Two Helices on a Sulfur Carrier Protein: A Case Study in Interface Recognition

The target is the sulfur carrier subunit of molybdopterin synthase from Alphaproteobacteria, a small protein that supplies sulfur for building the molybdenum cofactor. The sequence used may be one domain of it.

Target sequence: MARVMFFGRLRDIAQCSERPVPFDGALSLDAFRRLVASGDDDLARALQAESTRVAVNATIAPRSVDLVIHPGDEVAFMPPFSGG

The site is a mostly hydrophobic surface with a charged rim. Target residues M5, F7, A76 and M78 lie on strands, and F81 and S82 on a loop near the end of the chain. Around them sit charged target residues: R3, E18, R53 and E74 on strands, and R11 on a helix.

The binder is a 65-residue minibinder that meets this surface with two helices.

Starting design: SPETEEARERRARQKRTLSETVQNLYEAEMAEVAKLASEEERERAGADVVRRLIKKHRELMAGIN

The two are predicted to dock like this:
Amino acid sequence: MARVMFFGRLRDIAQCSERPVPFDGALSLDAFRRLVASGDDDLARALQAESTRVAVNATIAPRSVDLVIHPGDEVAFMPPFSGG
Amino acid sequence: SPETEEARERRARQKRTLSETVQNLYEAEMAEVAKLASEEERERAGADVVRRLIKKHRELMAGIN
């Protein structure tokens, strides 16, 4: 399972700061976003927004990279670093 | 043997308090990042905030017994 954190307004949308996300094997980041949202449409839209930033194991991910998430990873979602 | 319900609840409260503290620090530091003049500066400083605060959260959570 991965540990998922939500910062800023994403915390408000998810209604938690952190949750465990169980899964087997490796997932693409896009598939992982869908798994994390788990039927919550507002959260799904927020996690899929181009402006939403992702950090994997405390390292901010480039916006256009095919990332693979493994069990045991720590994944954080956050708003853009600028007001715009 | 299983821990008492009181001990479990105390640990859950401690974790919630730490998470809120880290969230407040994140918001405060990111407000300063947003004031930086260039996108390059904001990106660099924001990535540093993320790295430091996620590691701090990890360290603080590991300290809860």

Every structure, contact and change in binding described below is computed, not measured in a laboratory. Each candidate is compared with the incumbent, the best design so far, which at first is the starting design.

1. The first candidate carries Y26H on helix 1, with R42L and R51E on helix 2. Predicted binding is sharply reduced, and the incumbent stays. Y26 packs against target F7, and H26 still does. L42 keeps R42's contact with S82 and adds F81, while E51 packs on A58 and T59 and hydrogen-bonds to the backbone of I60. The contacts listed do not explain the loss, and the three edits cannot be separated.

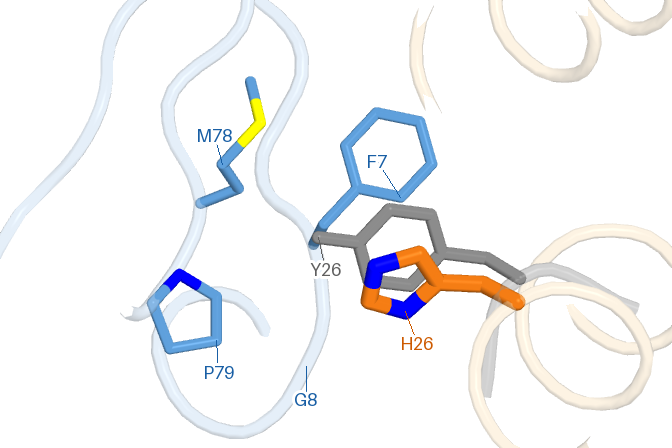
Close-up of Y26H, with the old side chain in gray, the new one in orange, and target residues F7, G8, M78 and P79 in blue. Each close-up shows one of several predicted models, with close polar atoms joined by dashes; some don't hold up in repeat predictions, and the text doesn't count them.

2. The next candidate combines Y26F on helix 1 with I54W and R58Y on helix 2. It too is predicted to bind far less well, so the incumbent is kept. F26 holds F7 and adds M78 and P79. W54 gives up F7 but spreads over more of the target, with a hydrogen bond to E74. Y58, however, makes only slight contact where R58 had formed a salt bridge with E74. Losing that charge pair may contribute, though the edits came together.

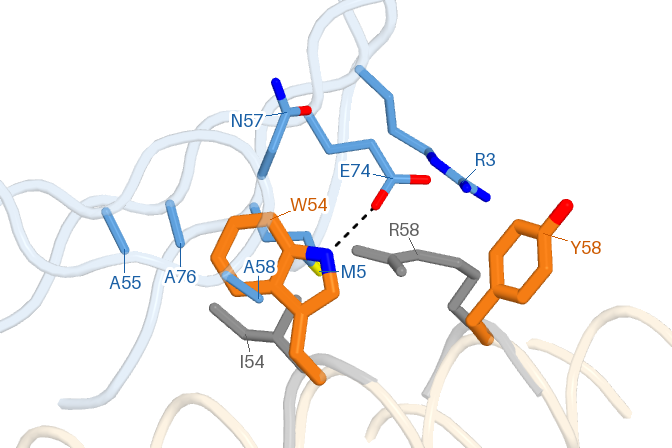
Close-up of I54W and R58Y, with target residues R3, M5, A55, N57, A58, E74 and A76.

3. Here Q23M and Y26R change helix 1, and R58V changes helix 2. Predicted binding falls sharply; the incumbent remains. Q23 had hydrogen-bonded to the backbone of F6 and G8 while packing on F7 and R11, Y26 had covered F7, and R58 had paired with E74. The model gives no reliable placement for the altered complex, so its new contacts cannot be read. One plausible factor is that uncharged V58 cannot replace the salt bridge to E74.

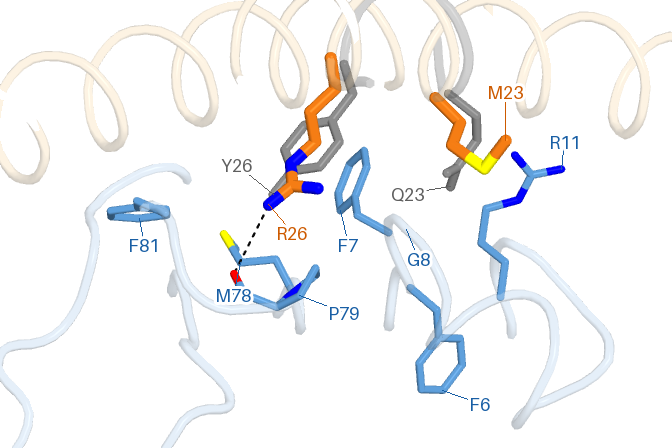
Close-up of Q23M and Y26R, with target residues F6, F7, G8, R11, M78, P79 and F81.

4. This candidate brings S19R on helix 1 together with E43R and V50Q on helix 2. The prediction is again much weaker binding, and the incumbent stands. S19 had touched S17 and E18 only lightly, E43 had formed a salt bridge with R53 and packed on F81, and V50 had packed on M78 and F81. The new arrangement is not predicted with confidence. E43R replaces an attractive charge with a repulsive one near R53, which may be part of the problem.

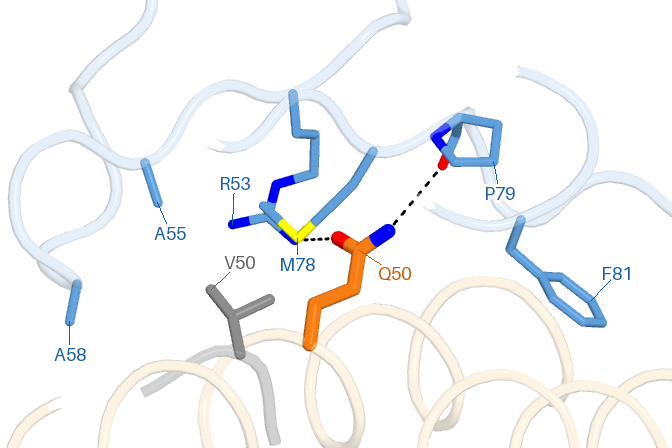
Close-up of V50Q, with target residues R53, A55, A58, M78, P79 and F81.

5. A single edit, A34V, enlarges a small side chain on helix 1. Predicted binding is essentially unchanged, and the incumbent is retained. A34 only grazes target F81 and G83, whereas V34 packs on F81. The added contact is probably too modest to matter at this edge of the interface.

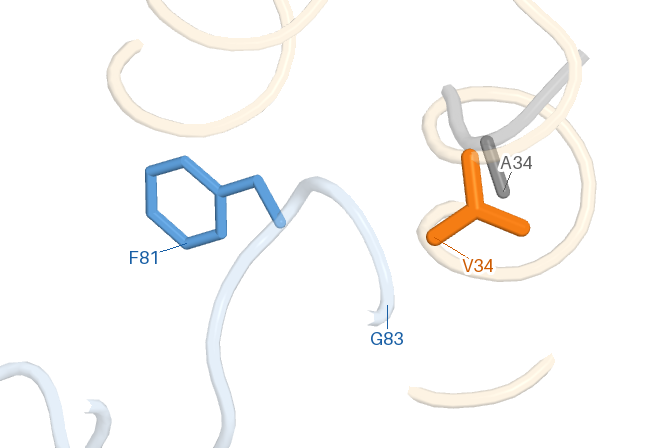
Close-up of A34V, with target residues F81 and G83.

6. Q23R on helix 1 is joined by E43D and R58L on helix 2. Predicted binding is reduced, and the incumbent holds. R23 loses the hydrogen bonds to the F6 and G8 backbone and sits near R11, a like charge, though it gains a salt bridge with D12. D43 keeps the salt bridge with R53 but not the packing on F81. L58 packs on R3 and E74 without R58's charge pairing. That lost pairing may weigh on the result, but no edit is isolated.

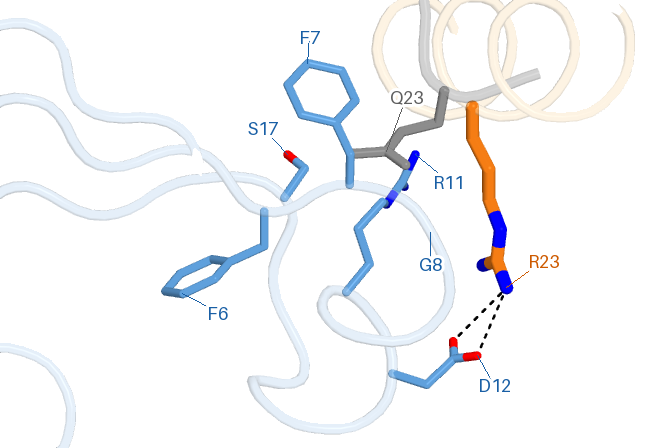
Close-up of Q23R, with target residues F6, F7, G8, R11, D12 and S17.

7. S19L on helix 1 is combined with E39P and I54L on helix 2. Predicted binding is improved, and all three edits are carried forward in a new incumbent. S19 had barely met the target; L19 packs on M5, S17 and E18. P39 lightly touches S82, where E39 had no steady contact. L54 keeps F7, A58 and A76 but releases M5. The larger hydrophobic surface of L19 may help, though this candidate alone cannot divide the credit.

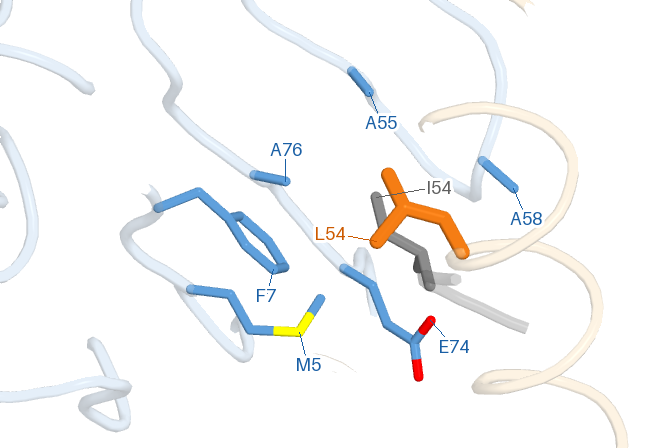
Close-up of I54L, with target residues M5, F7, A55, A58, E74 and A76.

8. M61Y, near the end of helix 2, is tried alone on the new incumbent. Predicted binding is improved again, and Y61 is carried forward. M61 had only brushed target R3, while Y61 packs on it and forms a hydrogen bond. Tyrosine offers both an aromatic face and a polar group, a combination that likely suits arginine. Because nothing else was changed, the predicted gain belongs to this edit.

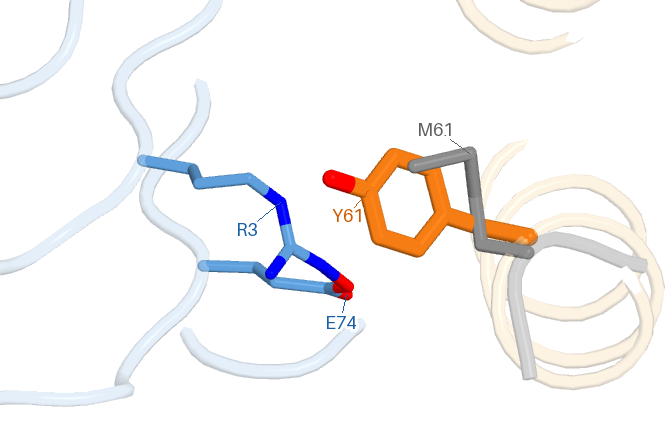
Close-up of M61Y, with target residues R3 and E74.

9. Q23K and Y26L alter helix 1, and R58P alters helix 2. Predicted binding is greatly reduced, leaving the incumbent in place. In that design Q23 hydrogen-bonds to R11 and to the F6 backbone, Y26 packs on F7, and R58 bonds to N57 as well as pairing with E74. No dependable pose emerges for the candidate. Uncharged P58 cannot pair with E74, which may be one cause among several.

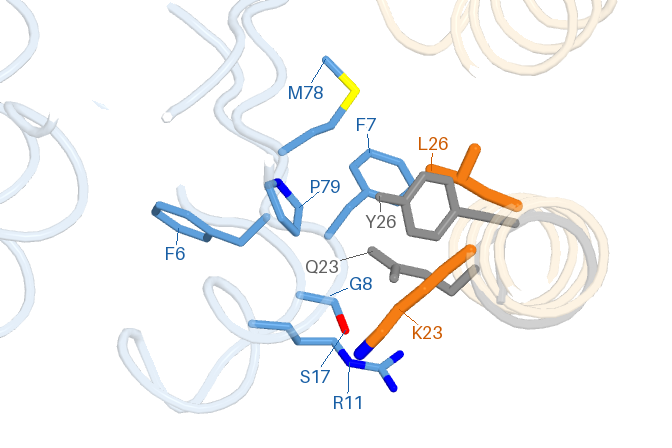
Close-up of Q23K and Y26L laid onto the earlier design's pose, with target residues F6, F7, G8, R11, S17, M78 and P79.

10. M30V shortens a side chain on helix 1 and is the only edit. Predicted binding is reduced, and the incumbent survives. M30 packs on F81; V30 merely grazes it, and nearby A47 on helix 2 loses its own contact with F81. The smaller valine probably leaves this aromatic residue less well covered.

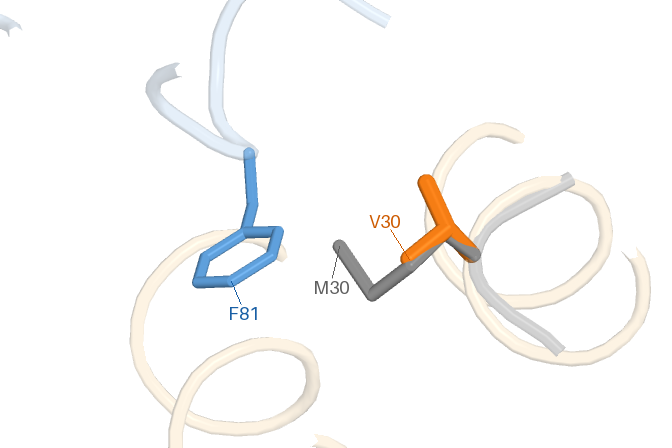
Close-up of M30V, with target residue F81.

11. P39E, alone, restores the starting residue at this helix 2 position. Predicted binding is essentially unchanged, so the incumbent keeps P39. E39 now packs on S82, which P39 touches only lightly. Proline therefore appears dispensable here, which suggests that the earlier gain made alongside E39P came mainly from S19L, I54L or both.

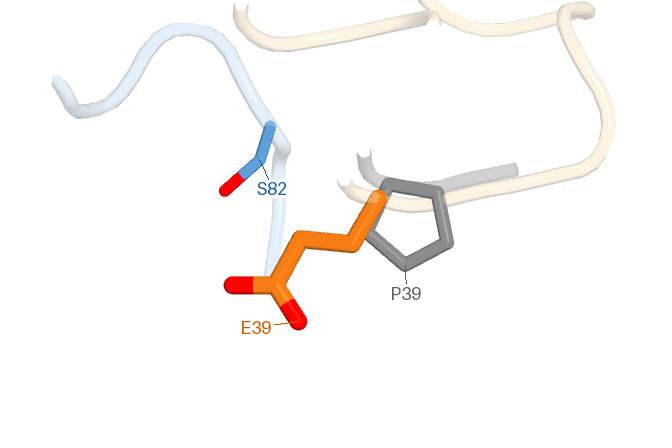
Close-up of P39E, with target residue S82.

12. V22W and Y26V on helix 1 accompany E43L on helix 2. Predicted binding drops steeply, and the incumbent is unchanged. V22 and Y26 both pack on F7, and E43 pairs with R53. The candidate's pose is too uncertain to show what replaces these contacts. L43 has no charge to offer R53, a likely but unisolated disadvantage.

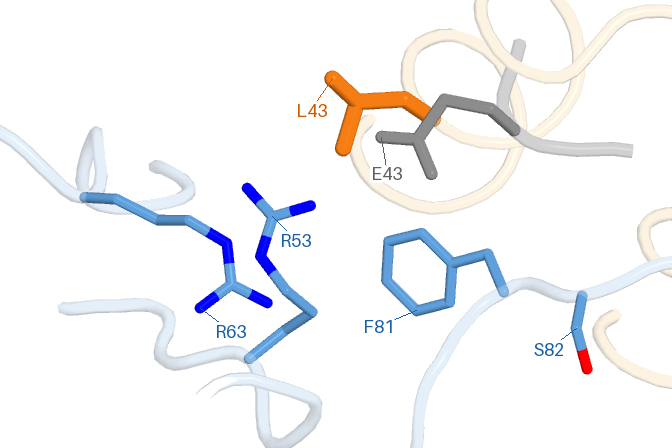
Close-up of E43L, with target residues R53, R63, F81 and S82.

13. M30Q on helix 1 is tested with R42S and V50F on helix 2. Predicted binding is far lower, and the incumbent stays. Q30 still packs on F81. S42 loses R42's packing and hydrogen bond at S82, while F50 gains F7, A55 and A76 but gives up F81. Elsewhere, Y61 loses its hydrogen bond to R3. The larger phenylalanine may shift neighboring contacts, but the edits remain entangled.

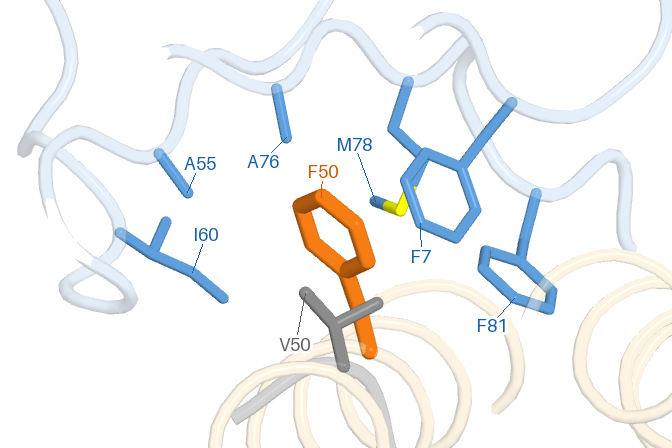
Close-up of V50F, with target residues F7, A55, I60, A76, M78 and F81.

14. V22T on helix 1 is paired with K55F and R58E on helix 2. Predicted binding is reduced, and the incumbent remains. T22 still packs on F7, and F55 touches A58 as lightly as K55 did. The clearest difference is at position 58, where a salt bridge with E74 gives way to two negative charges close together. That repulsion is the likeliest reason, though not an isolated one.

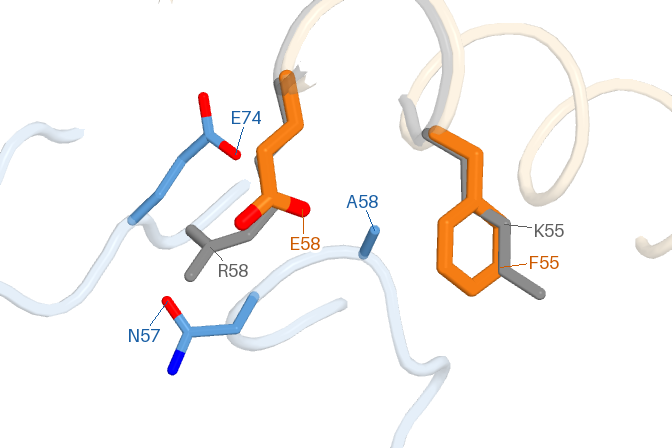
Close-up of R58E and K55F, with target residues N57, A58 and E74.

15. M30E places a negative charge on helix 1 and is made alone. Predicted binding is sharply reduced; the incumbent is kept. E30 still packs on F81, and Y26 even gains contacts with M78, P79 and F81. Against this, A47 loses F81 and Y61 loses its hydrogen bond to R3. A charged group is probably a poor match for the aromatic F81.

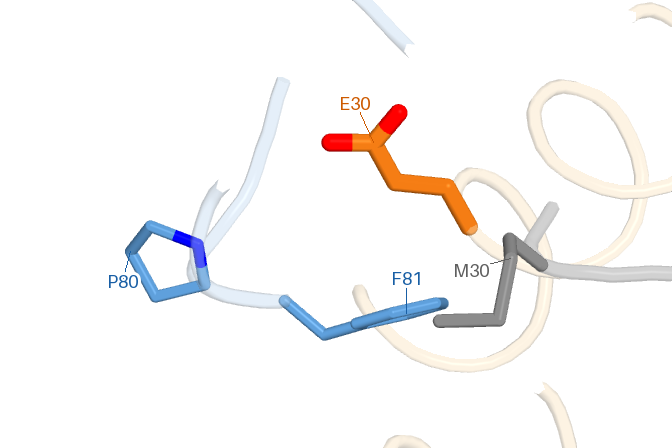
Close-up of M30E, with target residues P80 and F81.

16. Three phenylalanines arrive together: V22F on helix 1, and G46F and H57F on helix 2. Predicted binding is much reduced, and the incumbent stands. F22 only skims F7, while F57 keeps H57's packing on M5. F46 covers R53, I60, M78 and F81, yet R42 loses S82 and A47 loses F81. The bulk added at G46 may displace these neighbors.

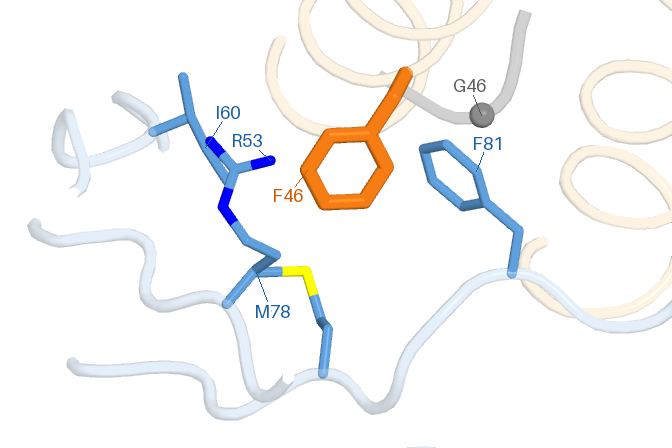
Close-up of G46F, with target residues R53, I60, M78 and F81.

17. R42K swaps one positive side chain for another on helix 2. Predicted binding is essentially unchanged, and the incumbent is not replaced. K42 still packs on S82 but lacks R42's hydrogen bond to that residue's backbone. That bond seems to contribute little, at least while a long, positively charged side chain remains.

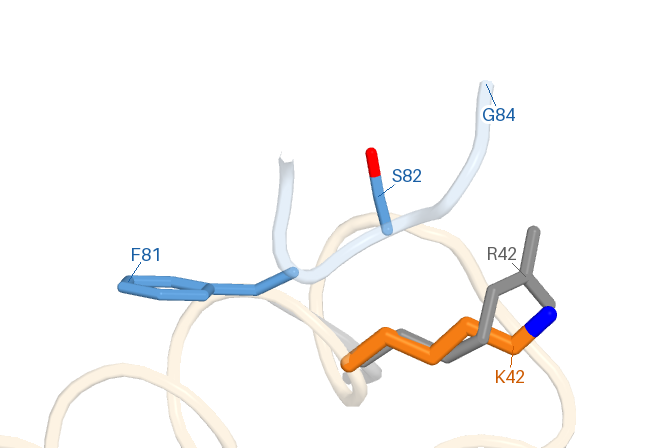
Close-up of R42K, with target residues F81, S82 and G84.

The best design is therefore the incumbent set by M61Y, which also carries S19L, E39P and I54L. Its predicted binding is far better than that of the starting design, and its modelled interface is confident.

Final design: SPETEEARERRARQKRTLLETVQNLYEAEMAEVAKLASPEERERAGADVVRRLLKKHRELYAGIN

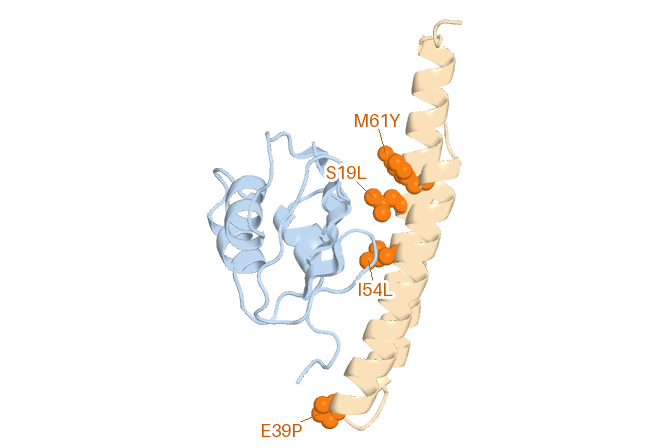
The whole final complex, with the target in pale blue, the binder in pale orange, and side chains that differ from the start as orange spheres.

What this target wants, according to the predictions, is a hydrophobic center held in place by well-matched charges. The firmest lessons come from single edits. Binder position 30 favors methionine against F81: valine weakens predicted binding and glutamate weakens it more. Position 61 favors tyrosine, which meets R3. Position 42 accepts arginine or lysine beside S82, while positions 34 and 39 tolerate the changes tried.

Other lessons are more tentative because edits came together. Keeping R58 opposite E74 and E43 opposite R53 looks wise, since every candidate that altered either was predicted to be worse. The same holds for Q23 near F6 and R11, for V22 and Y26 on F7, and for V50 by M78 and F81. Leucines at 19 and 54 belong to the best design, but their separate shares are unknown.

The predictions advise against placing like charges near E74 or R53, a charge against F81, or judging an edit by added contact alone: several candidates gained contacts and were still predicted to bind less well.